Target, a CENP-V/GFA domain-containing protein from Vibrionaceae: MPKQAAKQDTEPYYGQCQCGAVKFCITPPTSFCSHCHCYYCQQSHGAAFVTWVGSYEDKVDIQVSTNAKVQWYQSSEFSQRGFCSNCGSRMFFKSSMCLGELHVARALIAGDIDRQPEQHDFYDQNPKWSIAKDHLPAVMTTDEALARYKQIPNGK

Starting minibinder, 86 residues: GGLVTEEIAKQYYERIKALREAETEEEYRAAAEALEDFLKEKVPEDEFDLPPPDYDELDLEELVERAEQLQRVYHRFRVAHPQGLH

Helix 1 of the binder lay against target Y56 and the target loop from S96 to G100, while helix 3 met target F32, D121, F122 and V139. The binder's terminal H86 sat among target C36, C41, W52, F93 and H103, and binder Y28 contacted target M1 and P2. All structures and effects described here were computed, and none was measured experimentally. Each step changed binder residues in the incumbent, the best design up to that point.

Step 1 was Y13H+E21Q. Y13 had rested against target L99 and G100, and E21 had grazed target M1. The predicted effect was negative. H13 hydrogen-bonded to the backbone of target L99 but lost G100, while Q21 behaved like E21, suggesting that the larger ring covered this loop better.

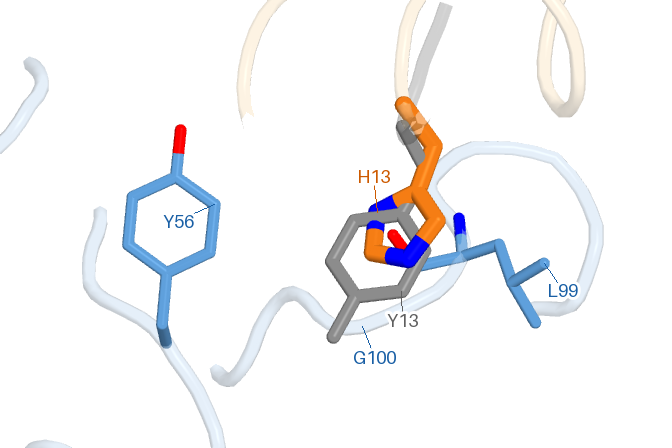
Y13H beside target Y56, L99 and G100, with the old side chain gray, the new one orange and target residues blue. The close-ups each come from a single predicted structure, whose polar contacts are dashed; only those that persist from model to model count as bonds in the text.

In step 2, I16W+T24V replaced an isoleucine lying against target Y56 and a loop threonine near target P2. Predicted binding was much weaker. W16 hydrogen-bonded to target Y56, but binder R20 lost that tyrosine and binder H75 lost its hydrogen bond to target D121. The bulky indole may have shifted the binder.

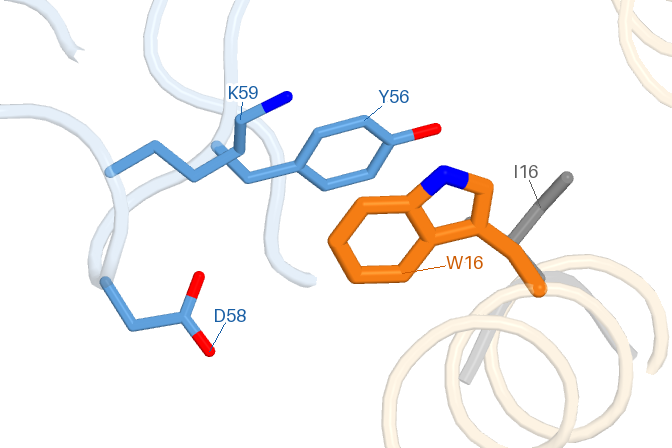
I16W with target Y56, D58 and K59.

Step 3, E23D+Q83E, altered loop residues in marginal contact with the target, E23 at P2 and Q83 at F78 and M97. The pair was predicted to be tolerated, without displacing the incumbent. E83 settled against target F78 to no evident benefit, and D23 stayed peripheral.

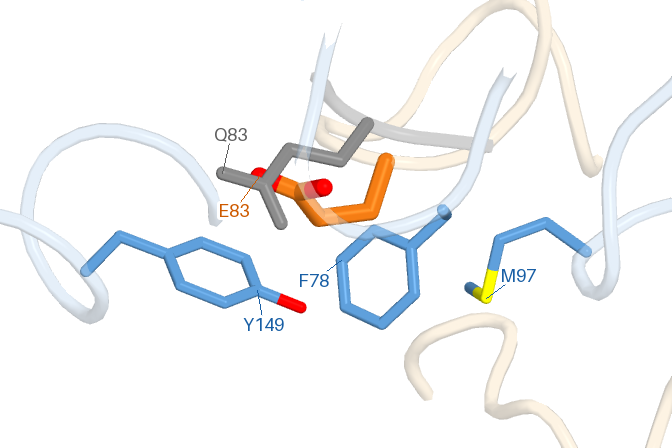
Q83E with target F78, M97 and Y149.

Step 4 introduced K10E+R76N. K10 in helix 1 had contacted target L99, and R76 in helix 3 had just reached target Q119. Predicted affinity rose, and both changes were carried forward. E10 retained the leucine contact, while N76 hydrogen-bonded to target Q119. The short amide probably suited that partner, although neither change was tested alone.

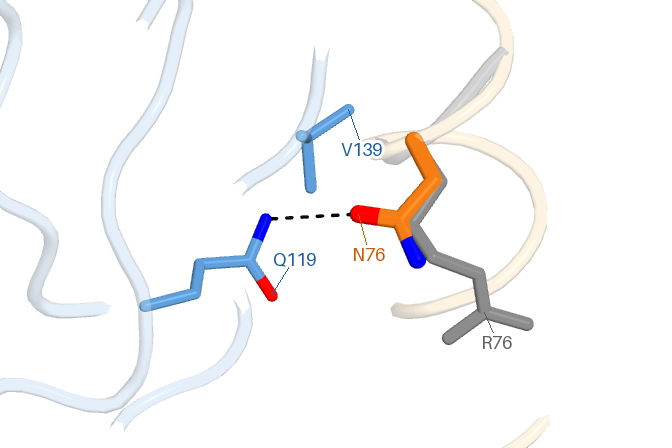
R76N with target Q119 and V139.

Step 5 was Y13N+H81I. Y13 now spanned target Y56, L99 and G100, and H81 skimmed target T142, A145 and R148. A large predicted loss followed. I81 reached target Y149, but N13 held only target L99, hydrogen-bonding to its backbone. As with histidine, a polar bond apparently could not replace the tyrosine's broad surface.

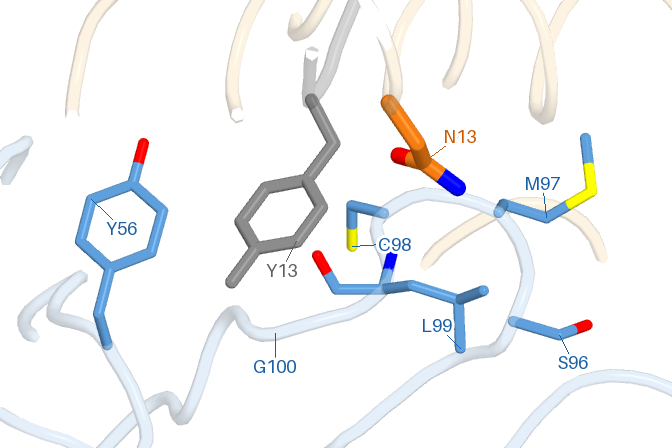
Y13N with target Y56 and S96 to G100.

In step 6, L60F+L85I replaced one leucine lying against target P2, Q4 and A5 and another loosely adjoining target F93, C98, H103 and F122. Predicted binding was essentially unchanged, and the incumbent stayed. F60 kept target P2 and Q4, and I85 engaged target C98, H103 and F122. Both sites seemed to allow some hydrophobic variation.

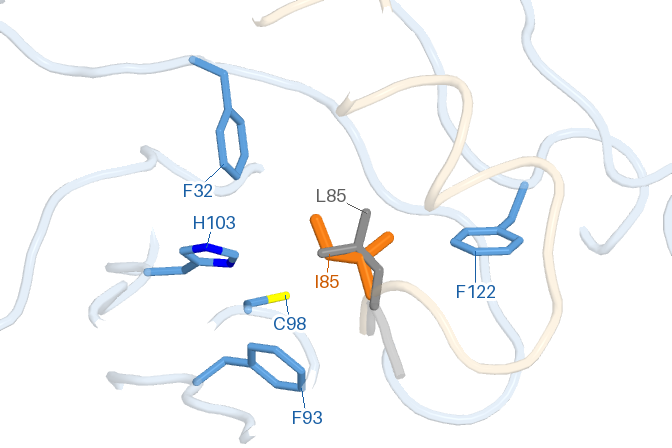
L85I with target F32, F93, C98, H103 and F122.

Step 7 tested E25S+G84P. E25 had brushed target P2, and the G84 backbone had hydrogen-bonded to target S79 and S95. The pair was predicted to be severely damaging. S25 remained marginal, whereas P84 lost both bonds and met target Y149. Proline, rigid and lacking an amide hydrogen, probably redirected the binder's tail.

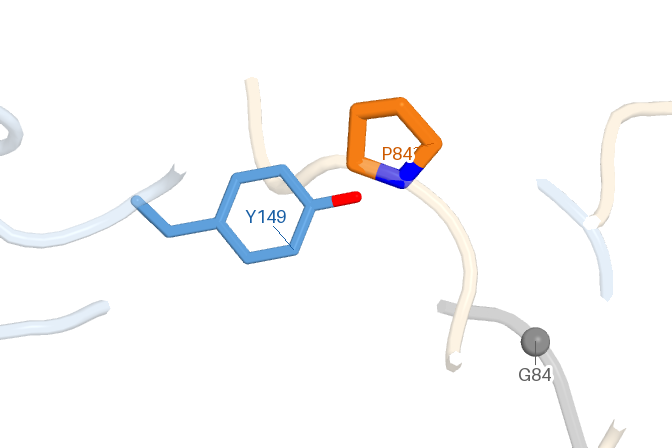
G84P near target Y149, with the old binder laid onto the new pose.

Step 8, L3D+L60R, put charges in place of leucines contacting target R148 and target P2, Q4 and A5, respectively. Predicted affinity fell. D3 formed a salt bridge with target R148, but R60 found no stable partner, and binder R20 and A22 lost their backbone bonds to target M1. Hydrophobic contact at position 60 may have helped hold the target's N-terminus.

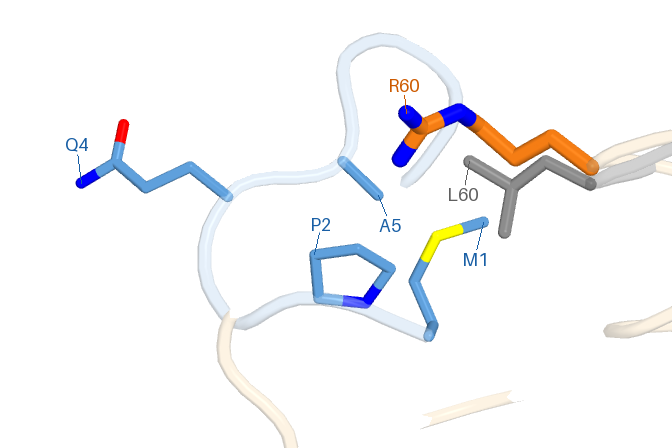
L60R with target M1, P2, Q4 and A5.

Step 9 was A22M+N76L. A22 had shared a backbone hydrogen bond with target M1, and N76 had bonded to target Q119. Predicted binding weakened. M22 preserved its backbone bond, whereas L76 only grazed target Q119 and V139, consistent with a useful role for the asparagine's amide.

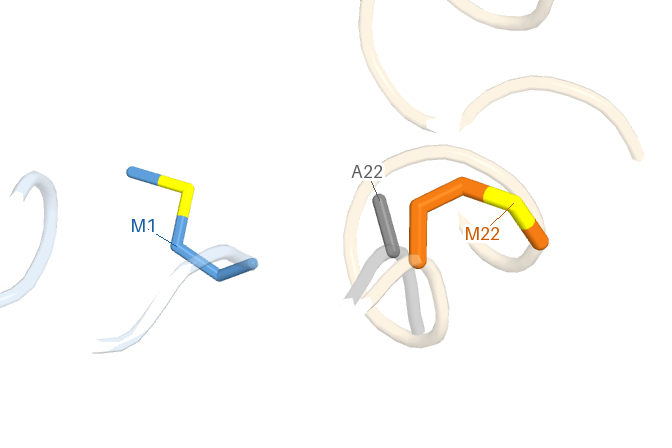
A22M beside target M1.

In step 10, A9I+Y13L altered helix 1, where A9 had met target M97 and Y13 had covered target Y56, L99 and G100. The predicted effect was strongly negative. The binder could not be placed reliably, so crowding at position 9 and loss of the aromatic ring remained only possible explanations.

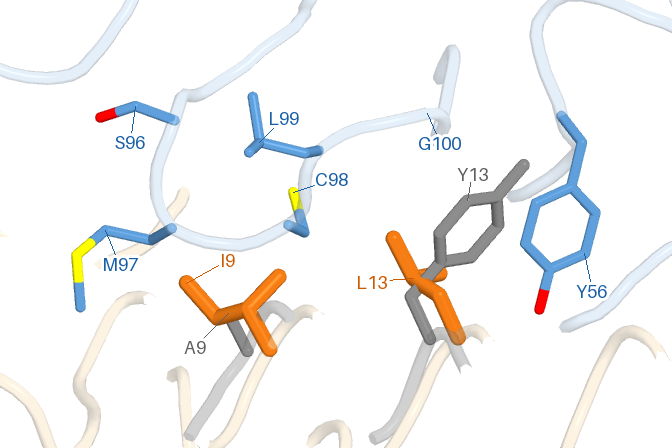
A9I+Y13L with target Y56 and S96 to G100.

Step 11 introduced R20S+L60M. R20 had formed a salt bridge with target D58, leaned on target Y56 and bonded to the backbone of target M1; L60 had touched target P2, Q4 and A5. The result was a predicted loss. S20 retained only a faint contact with target M1, and M60 only target P2. Serine was presumably too short to replace arginine, though either change could have contributed.

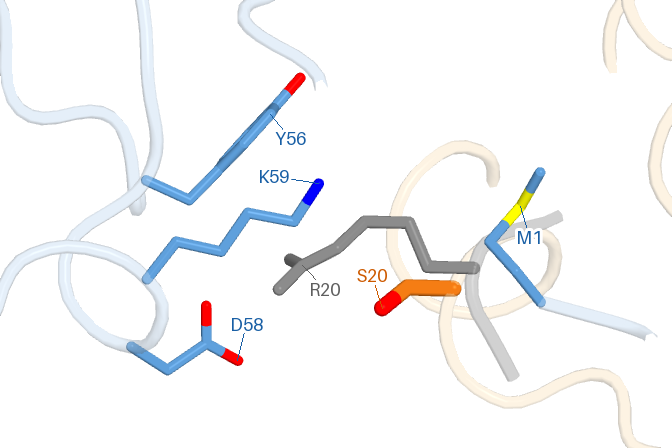
R20S with target M1, Y56, D58 and K59.

Step 12, E10F+R20Y, placed aromatic rings where E10 had touched target L99 and R20 had engaged target M1, Y56 and D58. Predicted affinity fell sharply. F10 kept target L99, and Y20 kept target M1 and Y56, but the salt bridge was gone. Its loss with both serine and tyrosine suggested that positive charge mattered here, despite nearby target K59.

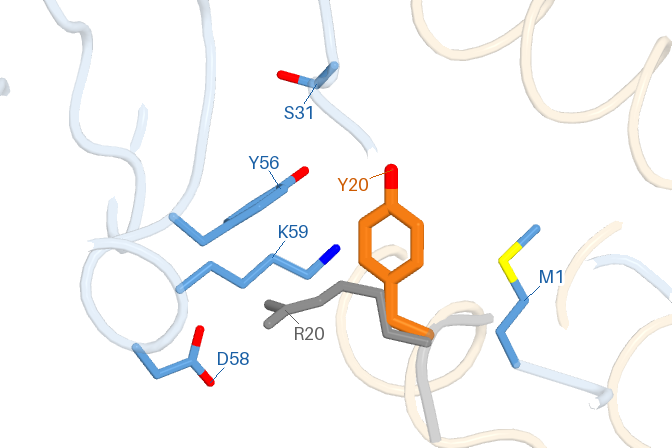
R20Y with target M1, S31, Y56, D58 and K59.

Step 13 tested E23H+Q83M, with E23 at the edge of target P2 and Q83 now resting on target F78. The predicted effect was neutral, and neither change was kept. H23 and M83 reproduced the old contacts, suggesting that neither original polar group was essential.

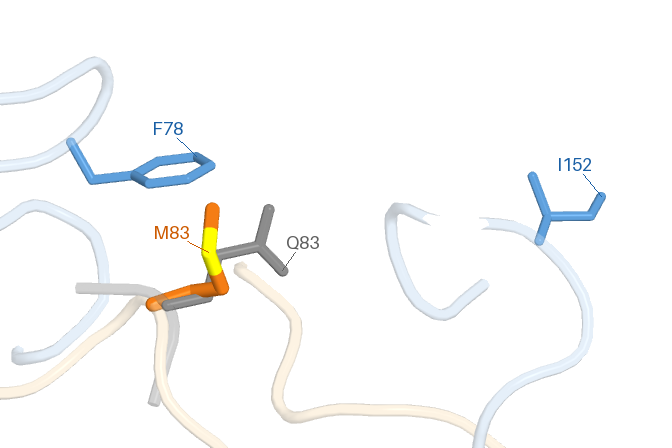
Q83M with target F78 and I152.

Step 14 was A30E+Q83P. A30 in helix 2 had no persistent target partner, and Q83 lay against target F78. The pair was predicted to be advantageous and entered the incumbent. E30 stayed off the interface, while P83 touched target M97 as well as F78. Proline may have added nonpolar contact and stiffened the tail, although an indirect effect of E30 was not excluded.

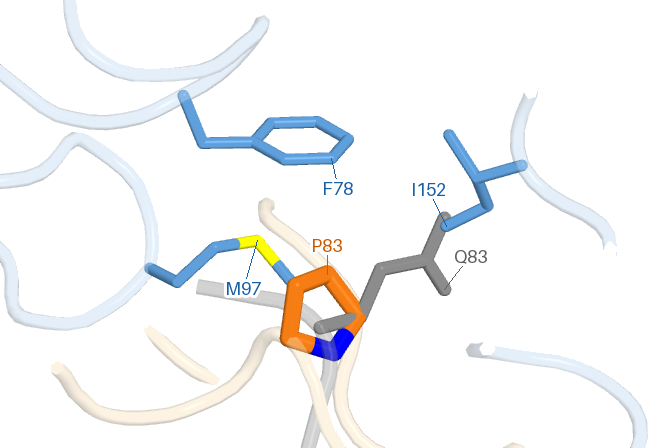
Q83P with target F78, M97 and I152.

In step 15, P82A+G84I altered the tail, where P82 had contacted target T141 and Y149 and G84 now only skimmed target M97 and C98. Predicted binding was stronger, and both changes were retained. A82 scarcely reached target A145, but I84 nestled among target Y40, S76, R148 and Y149, and the binder's L85 backbone bonded to target S79. Isoleucine plausibly filled a partly aromatic pocket without proline's backbone restriction, perhaps helped by greater freedom at position 82.

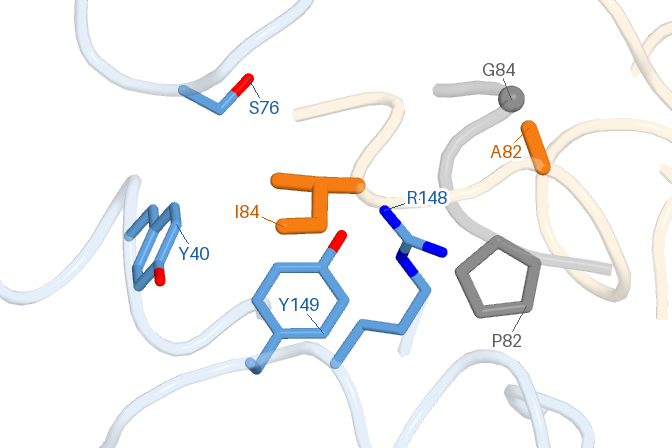
P82A+G84I with target Y40, S76, R148 and Y149, the old binder laid onto the new pose.

Step 16 introduced A9D+R72I. A9 had sat against target M97, while R72, near target R115, had formed a salt bridge with target E118 and a hydrogen bond with target Q119. The predicted loss was large. No dependable arrangement of the complex emerged. Burying a carboxylate beside methionine, removing the arginine's polar bonds, or both could have been responsible.

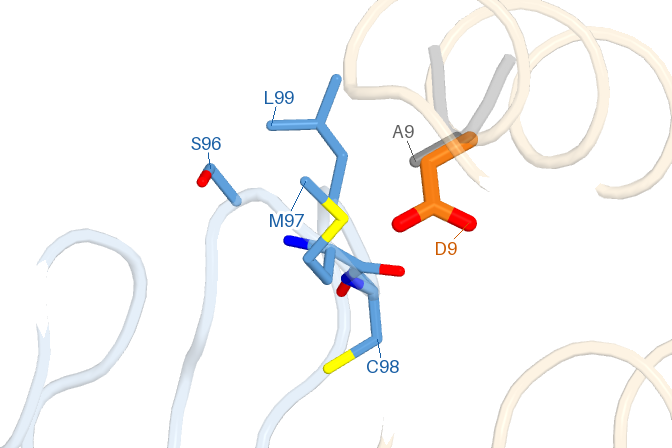
A9D with target S96 to L99, the variant laid onto the earlier design's pose.

Step 17 was T5L+A9W, at two residues facing target M97, T5 loosely and A9 closely. Predicted binding was far weaker. L5 brushed target R148 and W9 spread over target M97, C98 and L99, but binder E6 lost target F78 and its hydrogen bond to target S96. Together with the isoleucine and aspartate variants, this suggested little room at position 9, although each carried a second change.

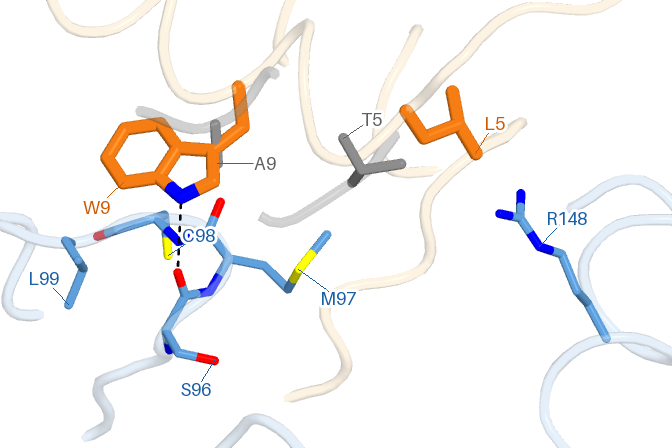
T5L+A9W with target S96 to L99 and R148.

The best design came from step 15 and carried K10E+A30E+R76N+P82A+Q83P+G84I. Its interface was modelled with confidence, and its predicted gain over the start was large.

Final sequence: GGLVTEEIAEQYYERIKALREAETEEEYREAAEALEDFLKEKVPEDEFDLPPPDYDELDLEELVERAEQLQRVYHNFRVAHAPILH

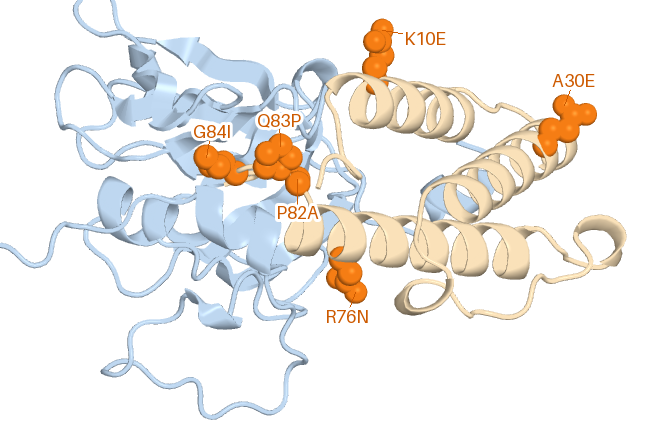
The final complex, with the target pale blue, the binder pale orange and side chains that differ from the start as orange spheres.

As far as paired changes could show, the predictions favored a binder with a small residue at 9 against target M97, tyrosine at 13 across target Y56, L99 and G100, and arginine at 20 opposite target D58. In helix 3, they favored leucine or phenylalanine at 60 for the target's N-terminus, with arginine at 72 and asparagine at 76 for the polar patch at target E118 and Q119. In the tail, they favored proline at 83 against target F78 and M97, and isoleucine at 84, accompanied by alanine at 82, against target Y40 and Y149. Binder E6, H75, R78, V79 and H86 also supported the modelled interface but were never varied. The predictions argued against enlarging position 9, tryptophan at 16, smaller residues at 13, removing the charge at 20, arginine at 60 and proline at 84.